The target is a transcriptional regulator from Enterococcus.

Target sequence: MGSSNQSQLSSEQYLIAFMERMNRKELSFEDCLFLFKKEEERKTFYSQMNDFSLLRRIDRPIGGKNKIYFVLRKK

Starting antibody Fv, numbered sequentially along each chain: VH: DVKLVESGGGLVKLGGSLKLSCAASGFTLSDYENSWVRQTPEKRLELVATIFGDNNLTYHPDTMKGRFTISRDNAKNTLYLQMSSLKSEDTALYYCARFPTPKNPDSDYWGQGTTLTVSS VL: DVVMTQTPLSLPVSLGDPASISCRSSQSRLEDGGFAEFHWYLQKPGQSPKLLIYKVSNRASGVPDKFSGSGSGTDFTLKISRVEAEDQGVYFCSQYYVVRLTFGGGTKLEIK

Here is the predicted structure of the unmutated complex.
Amino acid sequence: MGSSNQSQLSSEQYLIAFMERMNRKELSFEDCLFLFKKEEERKTFYSQMNDFSLLRRIDRPIGGKNKIYFVLRKK
Amino acid sequence: DVKLVESGGGLVKLGGSLKLSCAASGFTLSDYENSWVRQTPEKRLELVATIFGDNNLTYHPDTMKGRFTISRDNAKNTLYLQMSSLKSEDTALYYCARFPTPKNPDSDYWGQGTTLTVSS
Amino acid sequence: DVVMTQTPLSLPVSLGDPASISCRSSQSRLEDGGFAEFHWYLQKPGQSPKLLIYKVSNRASGVPDKFSGSGSGTDFTLKISRVEAEDQGVYFCSQYYVVRLTFGGGTKLEIK
């Protein structure tokens, strides 16, 4: 096994670990901002969020506003 | 009854390798997150690695520097810890454990531990 | 990463007296939507650790009501109203935040 950055989970991996631990089927965008409080964490999240391979973005019109959510992709 | 039993500990030379096992009964390992935690001679507890149930994601703290790898054999319901490049500070009692989660907040399970001693 | 600092490290107590153990985290990650979990564990002599208090203040099954936990933010306290011989051991605080599990250094409680 080569050198490891296992403590440096991607934003997606971190969210998936959180979802499993908390038994969550989805995360709101606000949940993600709560989890990524530091500016550098948020910057990384923003740069990756539209390119997730295991999570899928869902937009919902709630109360006349567009709310962003993330769910696990099927399979 | 939930039970975790560690094995495979022993005396190993500096730089050596060893694989620990944890046999689980009373639950299916892949339904839960499971961890290895070590207790140093000074009695400090340190997380070594975690494997998650649904996605097989693994986590190792930076202090382990990629020398340790957690894995799971679902057919045997057994958790493993592969250790390499062992140092004297790795001398400890190694537990496998299932910690409380929000879904199961009032329960934890620990094995009896297995001792690793790293000698010069 | 979070550092959990327990005080005191050694706590000799007369039989029947109250005891108090403090734990301070270096970062306030608790109470944010319930995302962090703060627990206390007791390791009795010759035994594995065992959950004592979960989520700051809730007693685990079988734990007598002489044990109480409190705190918020970075400061947490475990209290024992009347210490008995069976309460001897090492008490650990812990914080679990997503993938990170951190333990305090431990407080050894013993009857003097």

Every structure and outcome here is a model's prediction, and none was measured in an experiment.

Does glutamate in place of VL Tyr96 make the antibody bind more tightly? No, predicted binding is far weaker, and the starting design remains the current lead. This CDR-L3 tyrosine packs against the target's Arg21, while the variant yields no reliable pose. Arg21 already forms salt bridges with VH Glu33 and VL Glu37, so trading the ring for a third acid may both remove packing and crowd negative charges.

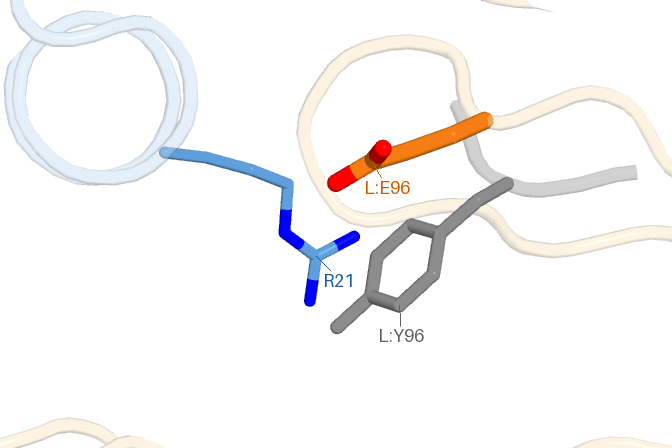
Glutamate in place of VL Tyr96 near the target's Arg21, with the old side chain gray, the new one orange and target residues blue. Only one of the repeated predictions is pictured each time, with dashes for its possible hydrogen bonds; some don't hold up in repeat predictions, and the text doesn't count them.

Is phenylalanine in place of VH Leu57 worse for binding than the current lead? No, the two are predicted to be comparable, and leucine stays. In CDR-H2, leucine touches only the target's Gln13, while the larger ring also reaches Leu9, Ile16 and Ala17. However, VH Asn55 loses its packing on the target's Ile16 and its hydrogen bond to Glu20, which may cancel the gain.

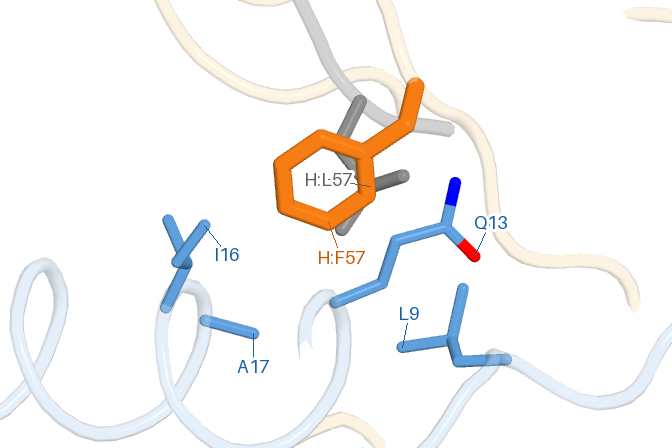
Phenylalanine in place of VH Leu57, with the target's Leu9, Gln13, Ile16 and Ala17.

Would arginine in place of VH Gly53 be worth keeping? Yes, modelled binding improves, and this becomes the current lead. Glycine offers the target's Glu20 a backbone hydrogen bond, whereas arginine packs against it. A positive side chain plausibly suits this acidic spot well enough to outweigh VH Asn55 losing its contacts with the target's Ile16 and Glu20.

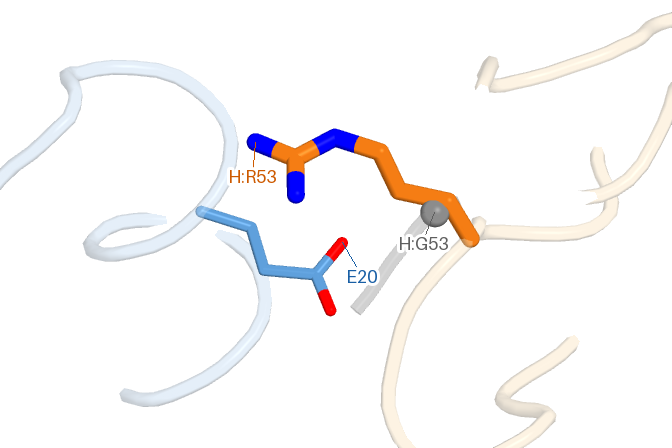
Arginine in place of VH Gly53, with the target's Glu20.

Does isoleucine in place of VH Asp54 tighten binding? Yes, it is predicted to, and the substitution is carried forward. Aspartate holds a negative charge close to the target's Glu20. Isoleucine keeps the backbone hydrogen bond to that residue and packs on Ile16, Glu20 and Leu72, while VH Asn55 gains contact with the target's Leu54. Relieved repulsion and new hydrophobic packing probably both help.

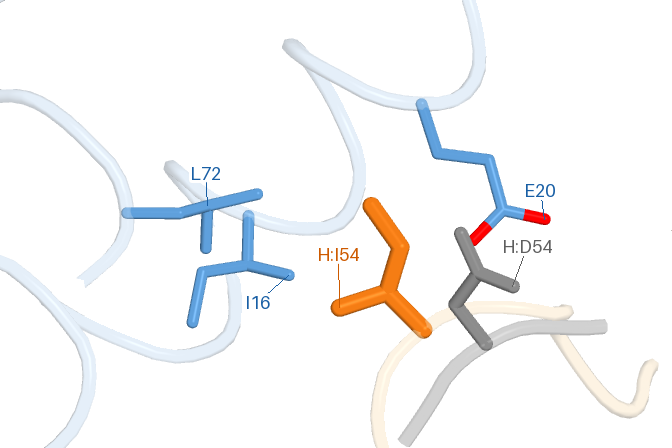
Isoleucine in place of VH Asp54, with the target's Ile16, Glu20 and Leu72.

Is glutamine in place of VL Tyr96 worse for binding? Yes, it is computed to be worse, so tyrosine stays. Glutamine still packs on the target's Arg21, though VH Asn55 loses touch with the target's Leu54. Since a neutral replacement also falls short, charge alone is unlikely to explain the glutamate result. An aromatic face, which can lie against arginine's flat, charged end, seems to matter.

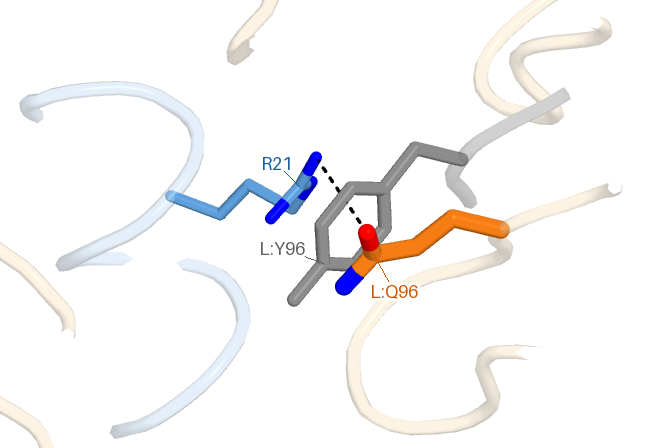
Glutamine in place of VL Tyr96, with the target's Arg21.

Would leucine in place of VH Ile54, together with tryptophan in place of VH Tyr59, be worth adopting? Not especially: predicted binding barely changes, and neither is kept. Leucine retains the contacts with the target's Ile16 and Glu20 but misses Leu72. Tryptophan packs on the target's Gln8 and Leu9, where tyrosine has no steady contact, and VH His60 gains a hydrogen bond to Gln8. Gains and losses may offset each other.

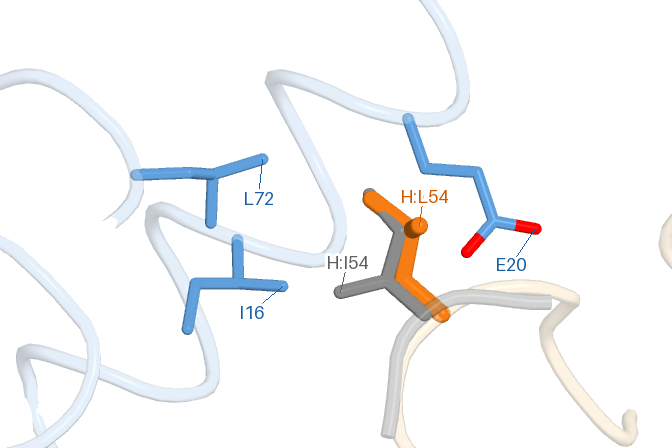
Leucine in place of VH Ile54, with the target's Ile16, Glu20 and Leu72.

Does tyrosine in place of VH Phe52 give tighter binding than the current lead? No, it is expected to bind about as tightly, and phenylalanine remains. Both rings pack on the target's Ala17 and Glu20, and the added hydroxyl finds no hydrogen-bond partner there. A new contact between VH Tyr59 and the target's Leu9 makes no evident difference.

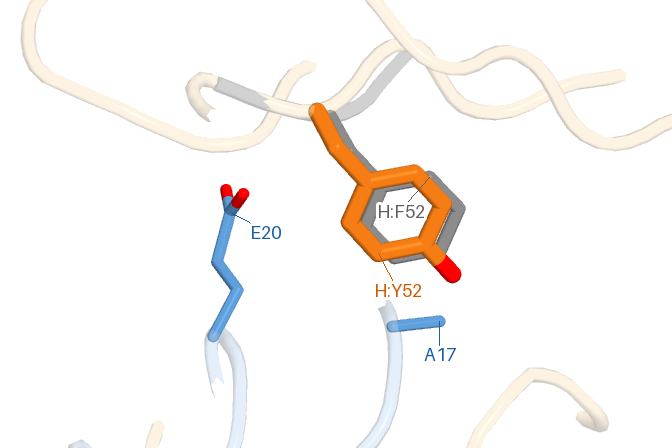
Tyrosine in place of VH Phe52, with the target's Ala17 and Glu20.

Is phenylalanine in place of VH Leu57, paired with asparagine in place of VL Asp32, worse for binding? No, the pair is predicted to be better, and both enter the current lead. Phenylalanine extends leucine's contact with the target's Gln13 to Leu9 and Ile16. VL position 32 only grazes the target's Phe34, before and after.

Elsewhere, VH Tyr59, VH Pro102 and VL Glu37 gain packing on the target's Leu9, Asn23 and Arg21, respectively. The target's Glu20 loses contacts with VH Phe52 and the VH Arg53 backbone, but also its unfavorable closeness to VH Glu33. Phenylalanine alone made little difference in an earlier round, on a different lead, so neither substitution can take sole credit.

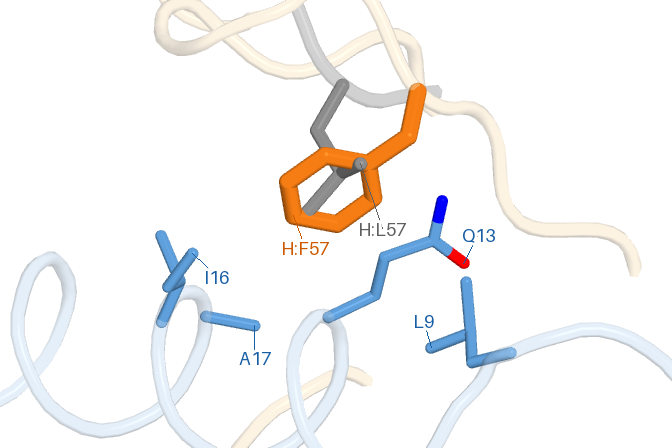
Phenylalanine in place of VH Leu57, with the target's Leu9, Gln13, Ile16 and Ala17.

Would alanine in place of VH Pro102, with phenylalanine in place of VL Tyr96, be worth keeping? Not especially: modelled binding hardly moves, and the current lead stands. In CDR-H3, proline packs on the target's Asn23, while alanine packs on Met22 and forms a backbone-to-backbone hydrogen bond with Arg21. Phenylalanine gives up the hydrogen bond that tyrosine now makes to Arg21 but keeps the packing, consistent with the ring mattering more than its hydroxyl.

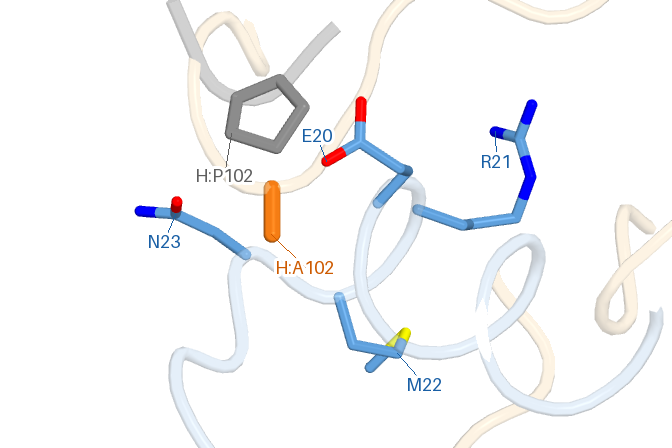
Alanine in place of VH Pro102, with the target's Glu20, Arg21, Met22 and Asn23.

Does glutamine in place of VL Glu37 bind the target more tightly? No, predicted binding is about equal, so glutamate stays. Glutamine gives up the salt bridge to the target's Arg21 and the packing on Met22, but still packs on Arg21 and hydrogen-bonds to its backbone. Arg21 also trades a hydrogen bond with the VH Pro100 backbone for one with VL Val98, and VH Tyr59 reaches the target's Asn5. These new contacts may compensate for the lost charge pair.

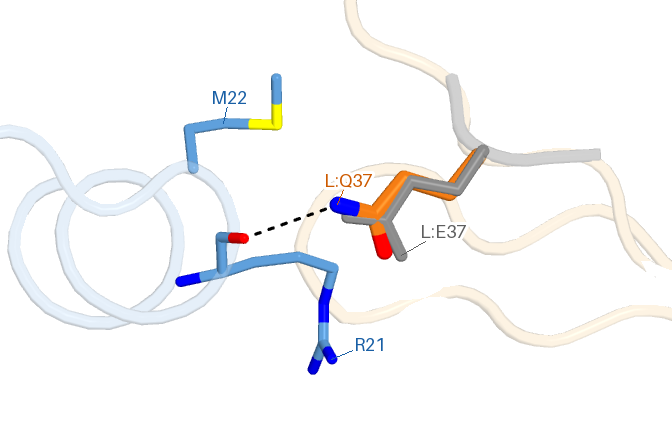
Glutamine in place of VL Glu37, with the target's Arg21 and Met22.

Is alanine in place of VH Pro102, on its own, worse for binding? No, it is computed to be comparable, and is not adopted. Alanine again swaps packing on the target's Asn23 for Met22 and a backbone hydrogen bond with Arg21. VH Thr101 and VL Val98 gain contacts with Arg21, and VH Lys103 takes over Asn23, while VL Glu37 loses Met22. The loop seems to redistribute its contacts for no net benefit.

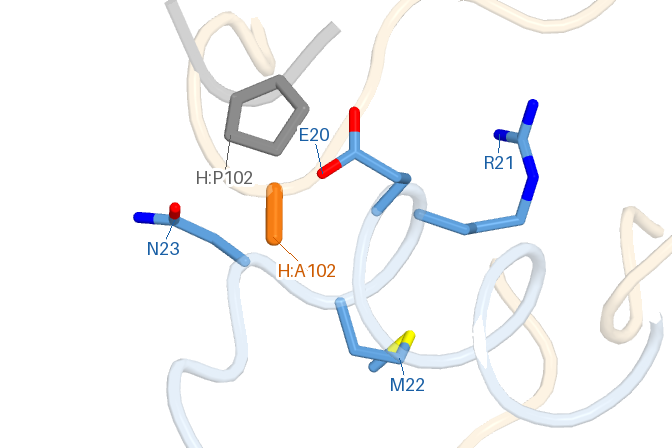
Alanine in place of VH Pro102, with the target's Glu20, Arg21, Met22 and Asn23.

Would arginine in place of VH Lys103 be worth adopting? Not especially: expected binding barely changes, and lysine remains. Neither side chain touches the target steadily, so exchanging one positive residue for another presumably has little to act on.

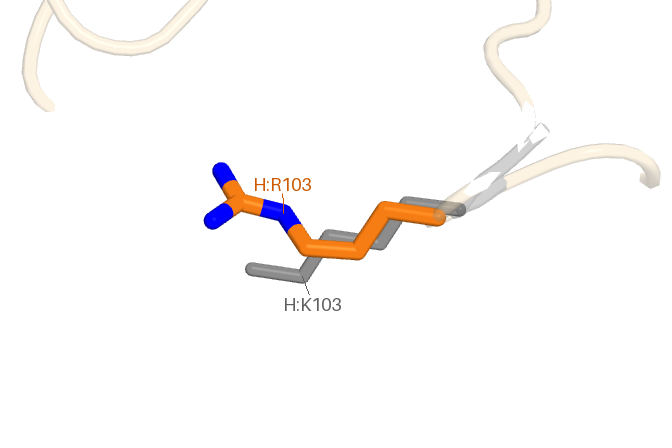
Arginine in place of VH Lys103, with no target residue near enough to draw.

Does tryptophan in place of VH Tyr59, combined with isoleucine in place of VL Phe35, tighten binding? No, predicted binding is weaker, and both are dropped. Tryptophan adds the target's Gln8 to the existing Leu9 contact. In CDR-L1, isoleucine keeps the target's Phe18 and Phe34 but loses Met22. VL Glu31, Glu37 and Val99 also lose contacts with the target's Lys37, Met22 and Leu9, respectively. The smaller side chain may fill this hydrophobic patch poorly, though the round does not isolate it.

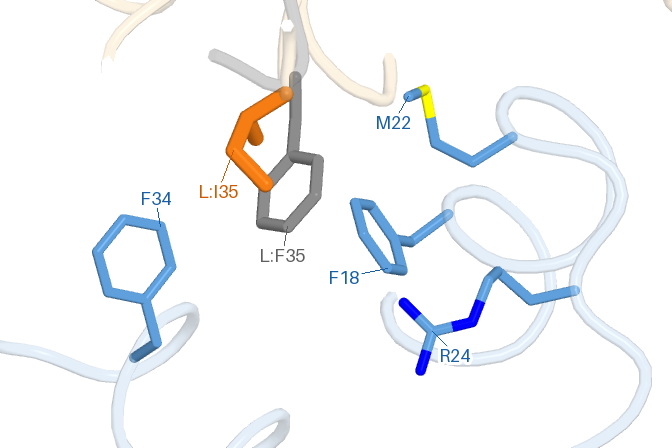
Isoleucine in place of VL Phe35, with the target's Phe18, Met22, Arg24 and Phe34.

Is tyrosine in place of VL Phe35 worse for binding? No, the two are modelled as comparable, and phenylalanine stays. Tyrosine preserves the packing on the target's Phe18, Met22 and Phe34, suggesting that either ring suits this patch and the hydroxyl adds little.

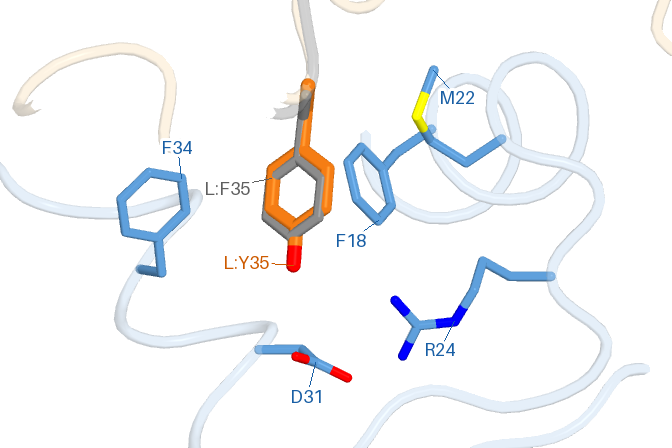
Tyrosine in place of VL Phe35, with the target's Phe18, Met22, Arg24, Asp31 and Phe34.

Would phenylalanine in place of both VL Tyr96 and VL Arg100 be worth keeping? No, predicted binding declines, and the current lead holds. VL Phe96 packs on the target's Arg21 without tyrosine's hydrogen bond. VL Phe100 reaches the target's Asn5 and Tyr14, where arginine has no steady contact. Meanwhile, VL Phe35 gains the target's Leu35, but both it and VL Glu37 lose Met22, and VL Glu31 loses its backbone hydrogen bond to Lys37. The new packing may unsettle CDR-L1, though neither substitution is tested alone.

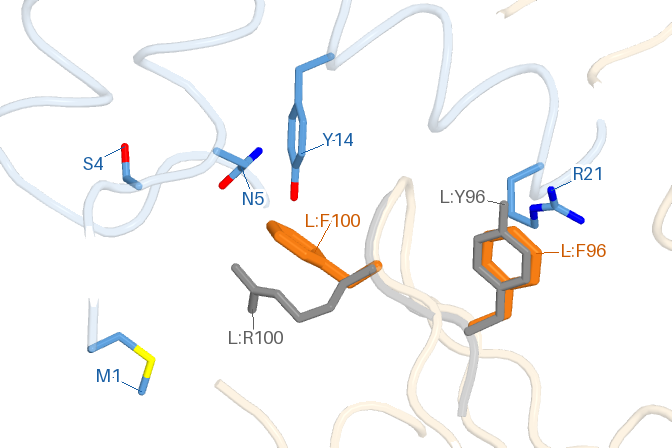
Phenylalanine in place of VL Tyr96 and VL Arg100, with the target's Met1, Ser4, Asn5, Tyr14 and Arg21.

Which design is best overall? It is the one carrying VH Arg53, VH Ile54, VH Phe57 and VL Asn32, which has a confidently modelled interface and is predicted to bind far better than the start.

Final sequence: VH: DVKLVESGGGLVKLGGSLKLSCAASGFTLSDYENSWVRQTPEKRLELVATIFRINNFTYHPDTMKGRFTISRDNAKNTLYLQMSSLKSEDTALYYCARFPTPKNPDSDYWGQGTTLTVSS VL: DVVMTQTPLSLPVSLGDPASISCRSSQSRLENGGFAEFHWYLQKPGQSPKLLIYKVSNRASGVPDKFSGSGSGTDFTLKISRVEAEDQGVYFCSQYYVVRLTFGGGTKLEIK

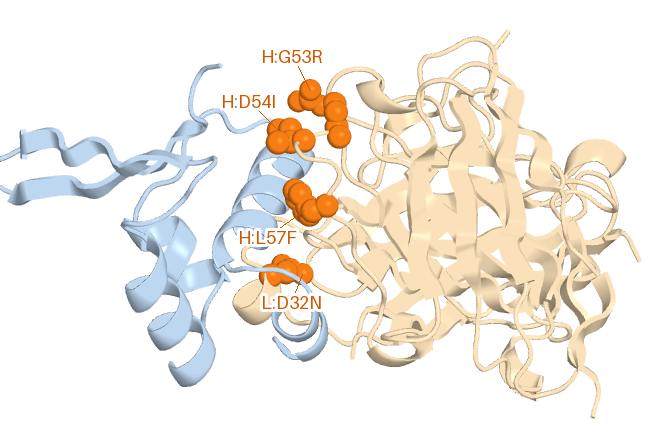
The final complex, with the target pale blue, the binder pale orange and side chains that differ from the start as orange spheres.

What does this target want from a binder? The predictions favor surrounding its Arg21 with an aromatic ring at VL 96 and polar partners at VH Glu33, VL Glu37 and the VH Pro100 backbone, although glutamine is tolerated at VL 37. Near the target's Glu20, they favor a positive residue at VH 53, where arginine forms a salt bridge in the final model, and a hydrophobic one at VH 54 that reaches Ile16 and Leu72.

Nonpolar packing carries much of the rest. VH Phe52 and Phe57 cover the target's Leu9, Gln13, Ile16 and Ala17, and VL Val98 and Val99 meet its Tyr14. A ring at VL 35 suits its Phe18, Met22 and Phe34.

The predictions argue against an acid at VH 54, against glutamate or glutamine at VL 96 and, more tentatively, against changes that loosen CDR-L1 from the target's Met22 and Lys37. Extra bulk at VH 59 or VL 100 adds contacts, but brings no predicted gain in the combinations tried.